The starting design is a 91-residue helical minibinder directed at a bacterial uridine kinase.

Target sequence: MTGRGAVPSAAGTPPLVIGVAGGTGSGKTSVARAIHEALSLDAVLIDMDAYYRDLAHLPIEERARVNFDHPSAFDLELMVAHLDRLRARQPIEKPTYDYARHTRAAEVVRIEPREVVLVEGILLFTDAALRARLDIKVFVDVADDVRFIRRLRRDVAKRGRTLDTVVEQYLATVRPMHLEFVEPSKRWADVILPEGKENRVGVEMVLARVLMGLAERRAGGGRPPPPGRPPIDAAPGGPYPPRLTEGE

Starting design: GREKRRQLREAYQMTVRAIIRGDDAALRRRLERLEEVLELFRDSDDPDEKEARRAGIRFYRNSVRYLGGPTLEVPIDLGRAIFRFYLALKR

Modelled complex:
Amino acid sequence: MTGRGAVPSAAGTPPLVIGVAGGTGSGKTSVARAIHEALSLDAVLIDMDAYYRDLAHLPIEERARVNFDHPSAFDLELMVAHLDRLRARQPIEKPTYDYARHTRAAEVVRIEPREVVLVEGILLFTDAALRARLDIKVFVDVADDVRFIRRLRRDVAKRGRTLDTVVEQYLATVRPMHLEFVEPSKRWADVILPEGKENRVGVEMVLARVLMGLAERRAGGGRPPPPGRPPIDAAPGGPYPPRLTEGE
Amino acid sequence: GREKRRQLREAYQMTVRAIIRGDDAALRRRLERLEEVLELFRDSDDPDEKEARRAGIRFYRNSVRYLGGPTLEVPIDLGRAIFRFYLALKR
Repeated sequence: MTGRGAVPSAAGTPPLVIGVAGGTGSGKTSVARAIHEALSLDAVLIDMDAYYRDLAHLPIEERARVNFDHPSAFDLELMVAHLDRLRARQPIEKPTYDYARHTRAAEVVRIEPREVVLVEGILLFTDAALRARLDIKVFVDVADDVRFIRRLRRDVAKRGRTLDTVVEQYLATVRPMHLEFVEPSKRWADVILPEGKENRVGVEMVLARVLMGLAERRAGGGRPPPPGRPPIDAAPGGPYPPRLTEGE
Repeated sequence: GREKRRQLREAYQMTVRAIIRGDDAALRRRLERLEEVLELFRDSDDPDEKEARRAGIRFYRNSVRYLGGPTLEVPIDLGRAIFRFYLALKR
């Protein structure tokens, strides 16, 4: 095994960072998870929700009044710092969040750097410093009524919320902040993905863009390739002929 | 069934890792292993295993094309093959 000296991109180029945004209930987390799982061992997924500011100094009643749908609710400085560490191939201690208590949990998760970093969050594209750290920006775009229905089902079934509290929060902060911050941030997307996880072709195209991004970094390193670099086809038919035929 | 399915998921994962890292020597080795594991499914009667083998063969062939050098359409074909194989393996 001599791979230590032969790893082509680890020494010379930063990881590829993909951002996945979309309104609450859009399926952005499912899209990000599917991409992460398909890329498997050399990809990591970072959730922006983990970066809500620590509110442990406030009583629970005051935490409940915080507008969690506004960009100021997030510790953006920490998130940017962590992305910079991962881009420098350094590990991070990612925070975790206690949704029931509306504050940062005590536990952190050590995240090792990987060749692909996926980041997902509703407000991911609203901040210029975050955007500058994203190589590919995907916005999952789903109709408002579908997003509300999905959020309601999730919050009631999986997060212990009542129907009334979900509706009240949605009307008071979620929808107004979506209209003010989330929807306009779509303008920064490189790719708009309708219908979320059900759009299999869309997910396939995002994976294709990731593969292209990895290949571009290796070929150019941010510079034109040198003249006279042997074309890939200069060594066609390497020592591995296809052994399998495609099934029809 | 369960052991060869585990081997197929592992072969998939290791092949994707080699692709992501751009490690051509590792990718050649992983493709040889993937081919061996896919052969274990040649005569399966299980519809899910048949689908996984079909998706795996497409993934294999597009990974070979990717190793041979990118043309404009190879990342599209490979991205499709990755996702469809992943979905088939999830079953």

Binder helix 1 lies along target residues A38 to D42. Helix 4 rests against the target helix that carries R200, E204 and the nonpolar L207, L211 and M212, and also reaches target E37. Helices 2 and 3 meet the target's C-terminal tail, from Y240 to E248.

All structures and binding effects described here are computed, not measured. Each candidate makes one or two changes to the parent sequence, meaning the best binder so far.

## Candidate 1: P70Q

P70Q replaces a binder loop proline that has no stable contact with the target. The candidate performs on a par with the parent sequence in silico and is not kept. The binder shifts, but Q70 finds no lasting partner either.

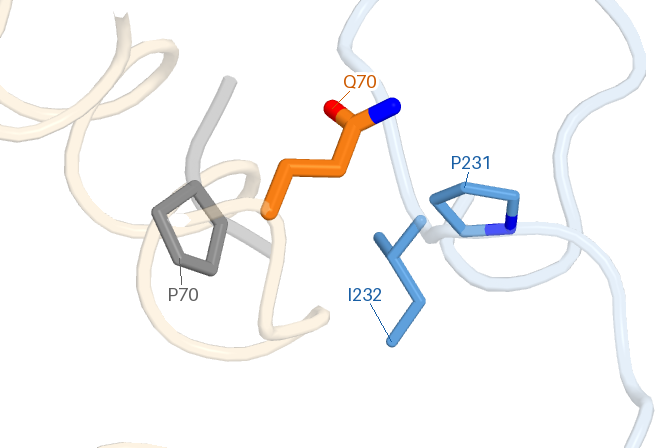
P70Q near target P231 and I232, with the old side chain gray, the new one orange and target residues blue. Here and below, any dashes link polar atoms that lie close in one sampled model; the discussion ignores those that don't recur across predictions.

## Candidate 2: R17V and I76D

Binder R17 in helix 1 rests on target L41, and I76 in helix 4 on target M205. With R17V and I76D, the design underperforms badly, and no reliable binding arrangement emerges. Placing a charge against methionine may be costly, though either change could be responsible.

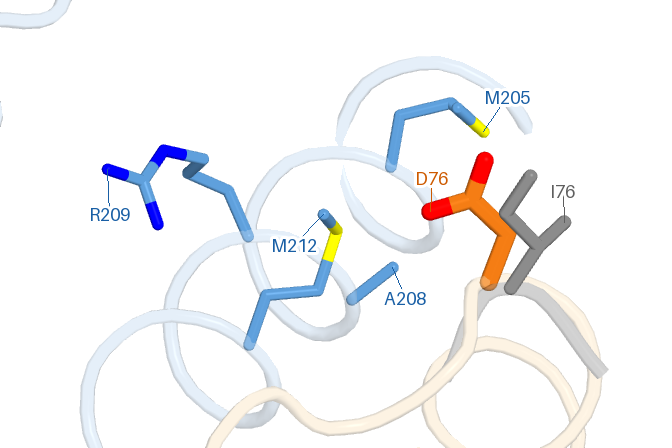
I76D overlaid on the parent complex, with target M205, A208, R209 and M212.

## Candidate 3: L31R and G69Q

L31R in helix 2 and G69Q in a loop alter residues without steady target partners. The pair greatly underperforms the parent sequence, leaving the binder's placement uncertain. Interface contacts do not explain this; the binder's own fold may be disturbed.

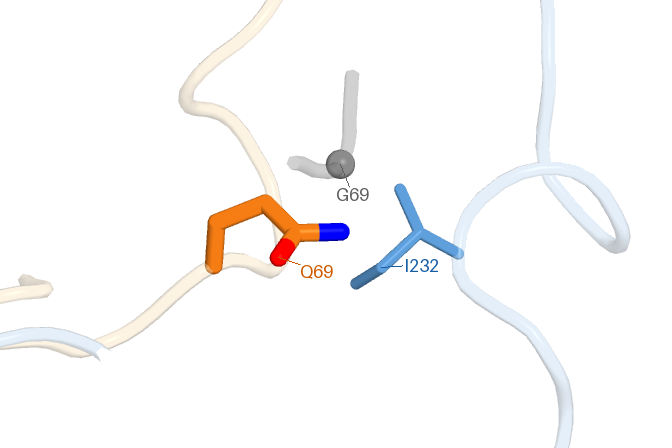
G69Q overlaid on the parent complex, near target I232.

## Candidate 4: R84Y

R84Y replaces a helix 4 arginine that forms a salt bridge with target E204. It underperforms by a wide margin. Y84 only grazes target R200, and the shifted binder gains a contact with A215 but loses others with M205, A34 and E37. The charge pair probably helps position helix 4.

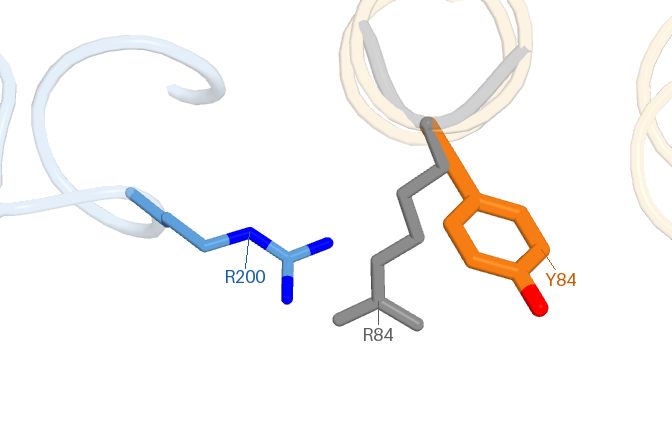
R84Y beside target R200, with the parent binder overlaid on the new pose.

## Candidate 5: Q13K and L72P

Q13K replaces a helix 1 glutamine that touches target S40 and L41 and hydrogen-bonds to S40. L72P alters a helix 4 residue with no persistent target contact. This candidate outperforms in silico and becomes the parent sequence, carrying both changes forward.

The binder shifts, and K13 keeps the packing without the hydrogen bond, while P72 gains no partner. The contacts do not explain the gain, and neither change can be credited alone.

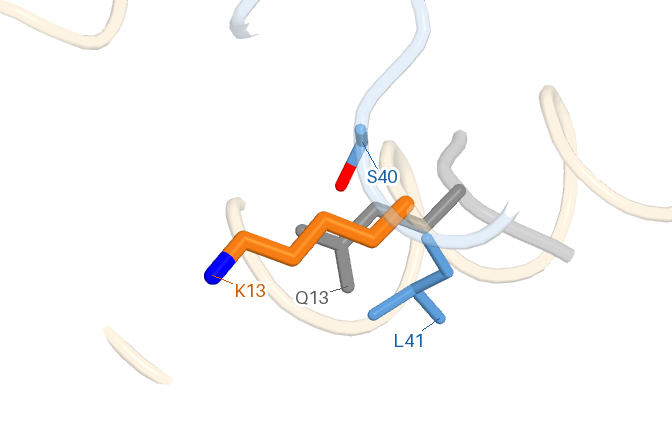
Q13K beside target S40 and L41.

## Candidate 6: K13M and Y86Q

Binder K13 lies against target S40 and L41, while Y86 in helix 4 covers target E37 and A38 and hydrogen-bonds to E37. Together, K13M and Y86Q underperform heavily. Both new residues keep those contacts in a shifted pose, so the cause is unclear. The lysine's charge or the tyrosine's broad ring may matter.

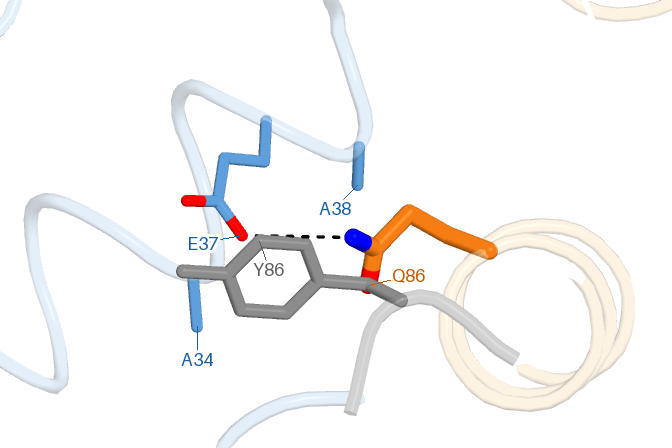
Y86Q with target A34, E37 and A38.

## Candidate 7: R21K and G79A

R21K alters the helix 1 residue salt-bridged to target D42. G79A adds a methyl group where helix 4 skims target E204, L207, A208 and L211. The candidate falls far below the parent sequence. K21 retains the bridge, and A79 presses on L207 and A208 as the binder moves. Crowding at position 79 or lysine's different geometry could be responsible.

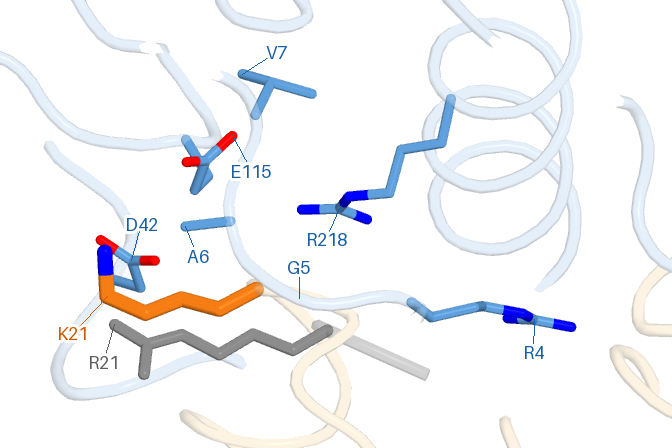
R21K with target residues including D42, E115 and R218.

## Candidate 8: L31Q

L31Q changes only the helix 2 leucine, which has no regular contact with the target. It underperforms severely, and no dependable pose is found. Both polar replacements tried here accompany this result, suggesting that the leucine supports the binder's hydrophobic core.

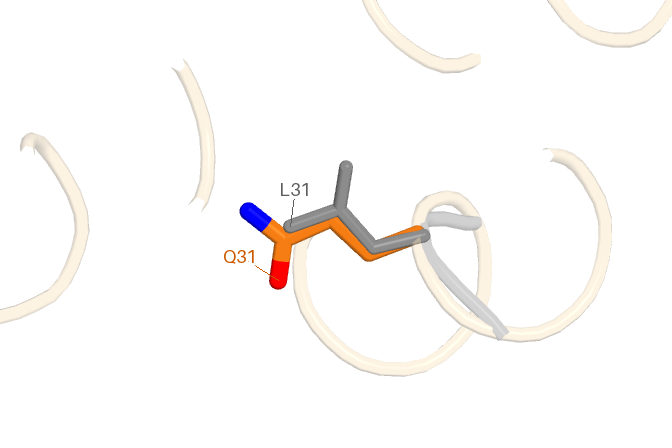
L31Q overlaid on the parent complex, with no target residue close enough to draw.

## Candidate 9: E32R

E32R reverses the charge of the next residue in helix 2, also without a steady target partner. Computed performance is essentially unchanged, and the parent sequence stays. The pose shifts, but R32 remains unengaged. This position probably faces solvent, where either charge is acceptable.

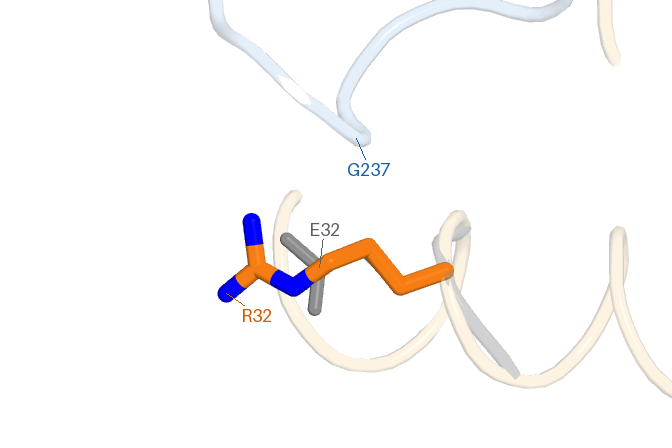
E32R near target G237, with the parent binder overlaid on the new pose.

## Candidate 10: I19K and A26F

Binder I19 in helix 1 brushes target L211 and R218, while A26 in helix 2 has no stable target contact. Combining I19K and A26F underperforms sharply, and the binder cannot be placed with confidence. A new charge or a bulky ring may disrupt packing between its helices.

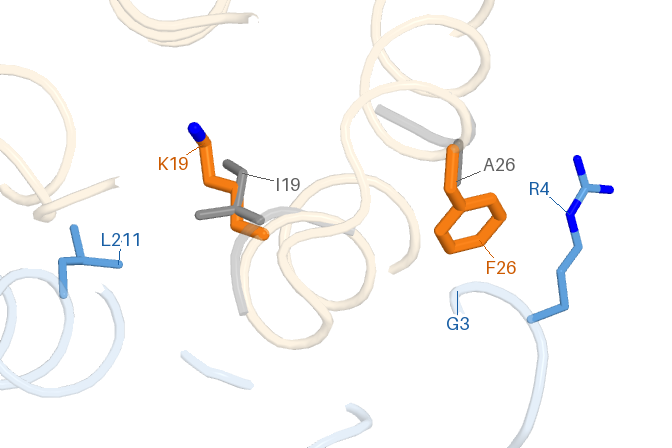
I19K and A26F overlaid on the parent complex, with target G3, R4 and L211.

## Candidate 11: R21K and Y66F

R21K again alters the partner of target D42, while Y66F removes a helix 3 hydroxyl from a residue that hydrogen-bonds to target R218. The result is far poorer than the parent sequence in silico.

K21 now scarcely reaches D42 and E115, and F66 lies against A215 and R218 without the hydrogen bond. The binder gains salt bridges through R17 and D24, but K13 and R17 leave target L41. Both R21K candidates fare poorly, hinting that arginine is preferred, although neither isolates the change.

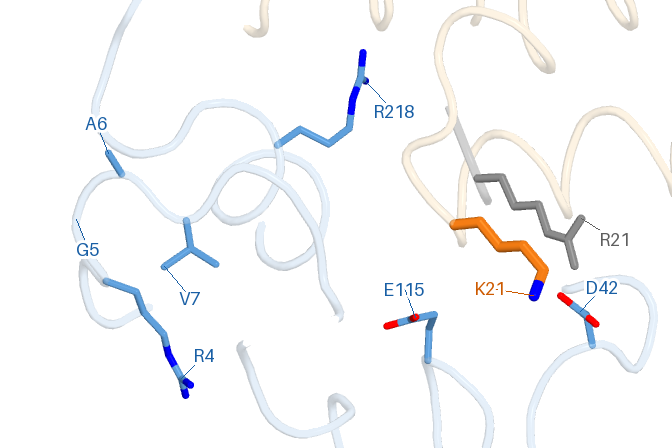
R21K amid target residues including A6, D42, E115 and R218.

## Candidate 12: P75D and G79L

In helix 4, P75 rests on target M212, and G79 lightly touches the surface around target L207 and A208. P75D with G79L underperforms drastically and yields no credible pose. Leucine may be too large for this close approach, and aspartate may suit the nonpolar patch poorly.

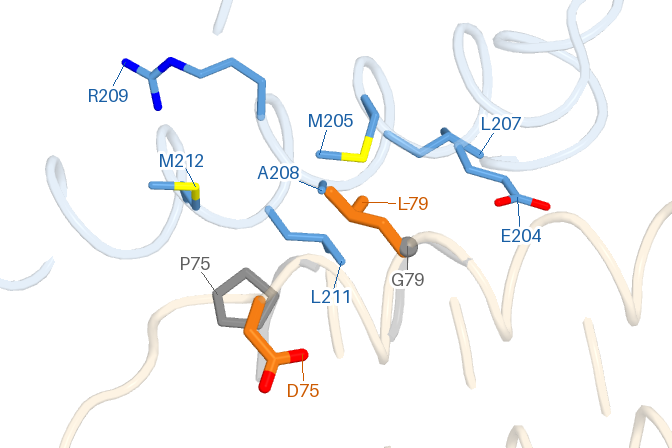
P75D and G79L overlaid on the parent complex, with target residues including L207, A208, L211 and M212.

## Candidate 13: V16S

V16S puts a small polar residue where helix 1 packs against target L39. The candidate strongly underperforms. S16 hydrogen-bonds to target S40 instead, and the shifted binder loses packing against L41 and E115. The new bond and gains elsewhere apparently cannot replace valine's hydrophobic fit.

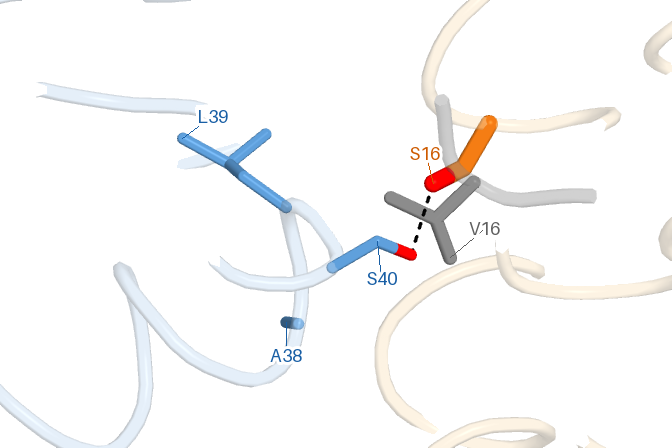
V16S with target A38, L39 and S40.

## Candidate 14: V16Y and K90R

V16Y enlarges the residue facing target L39, and K90R alters a helix 4 lysine that now only grazes target E37. This pair also underperforms by a large margin, with no trustworthy pose. Taken with V16S, this suggests that position 16 needs a compact nonpolar residue, though K90R may contribute.

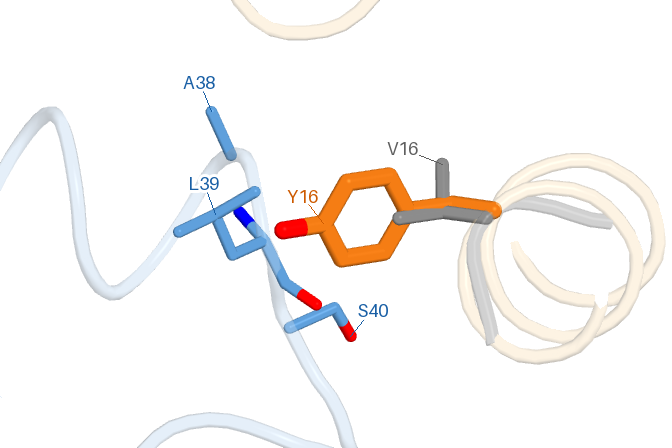
V16Y overlaid on the parent complex, with target A38, L39 and S40.

## Candidate 15: F83L

F83L replaces a helix 4 ring nestled among target A34, R200, V203, E204 and L207. The design greatly underperforms in silico. L83 keeps these partners except A34, and the binder shifts. Hydrophobicity alone seems insufficient: the ring's reach and flat shape probably fill the site better.

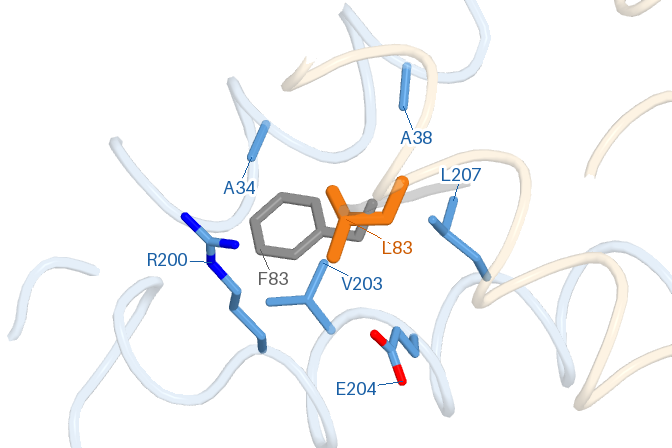
F83L among target A34, A38, R200, V203, E204 and L207.

## Candidate 16: P75D and F83R

P75D replaces the proline on target M212, and F83R the ring between target A34 and L207. Performance drops steeply. D75 touches L211 and M212. R83 forms a salt bridge with E204, but loses A34 and L207 and sits near the like-charged R200. Charges are probably unwelcome at these largely nonpolar sites, though their separate effects are unknown.

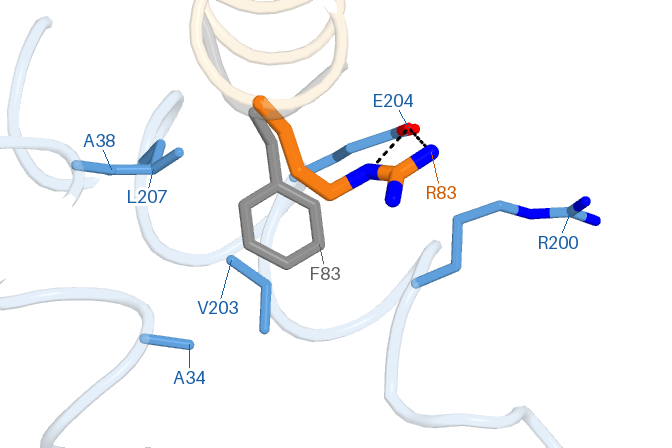
F83R among target A34, A38, R200, V203, E204 and L207.

## Candidate 17: P75F

P75F puts an aromatic ring in place of the proline on target M212. It outperforms the parent sequence in silico and is carried forward. F75 spans target L211, M212 and A215, and in the adjusted pose binder R17 gains a salt bridge with target D42. Covering more of this nonpolar patch is the likely benefit.

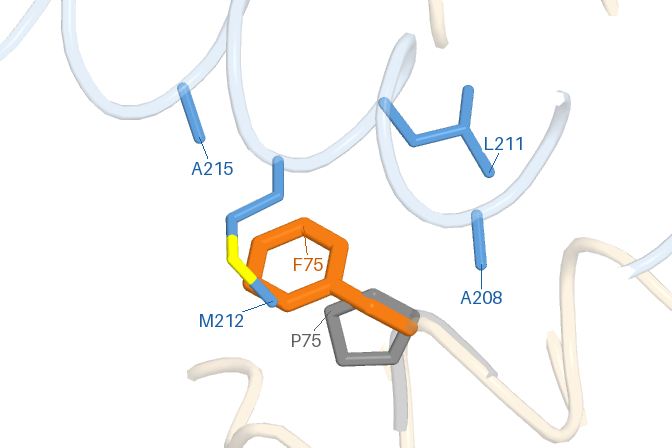
P75F with target A208, L211, M212 and A215, with the earlier binder overlaid on the new pose.

## Candidate 18: R21Q and G79L

R21Q removes a charge paired with target D42, and G79L enlarges the glycine that skims target L207 and A208. The candidate underperforms severely, with no convincing placement. Both G79L candidates end this way, which points to crowding, but losing the salt bridge may also matter.

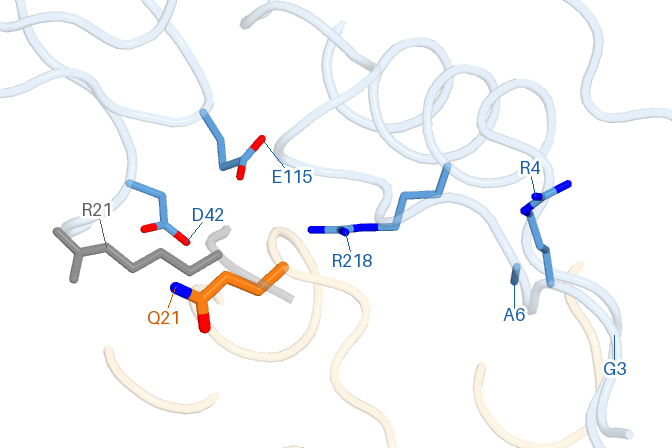
R21Q overlaid on the parent complex, with target residues including D42, E115 and R218.

## The final design

Candidate 17 is the best overall. It carries Q13K, L72P and P75F and far outperforms the starting design in silico. Its interface is confidently predicted and no longer includes the target's C-terminal tail.

Final sequence: GREKRRQLREAYKMTVRAIIRGDDAALRRRLERLEEVLELFRDSDDPDEKEARRAGIRFYRNSVRYLGGPTPEVFIDLGRAIFRFYLALKR

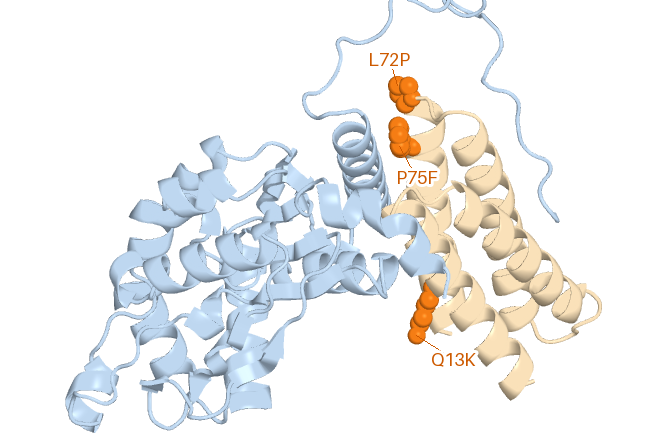
The final complex, with the target pale blue, the binder pale orange and side chains that differ from the start as orange spheres.

## What this target wants from a binder

The predictions favor an interface carried by binder helices 1 and 4. In helix 4, they favor phenylalanine at 75, over target L211, M212 and A215, and at 83, against V203 and L207. Glycine at 79 probably allows the helices to approach closely. In helix 1, a compact hydrophobic residue at 16 suits target L39, which binder I20 also covers.

Around this nonpolar center, the favored design pairs binder R17 and R21 with target D42, R80 and R84 with target E204, and Y86 and K90 with target E37, while binder Y66 hydrogen-bonds to target R218. Of these, only R84 is tested alone.

The predictions argue against serine at 16, leucine at 83, tyrosine at 84 and a polar residue at 31, even though that position has no steady target contact. Less certainly, because the evidence comes from paired changes, they discourage bulk at 16 or 79, replacing R21, and charges at 19, 75, 76 or 83.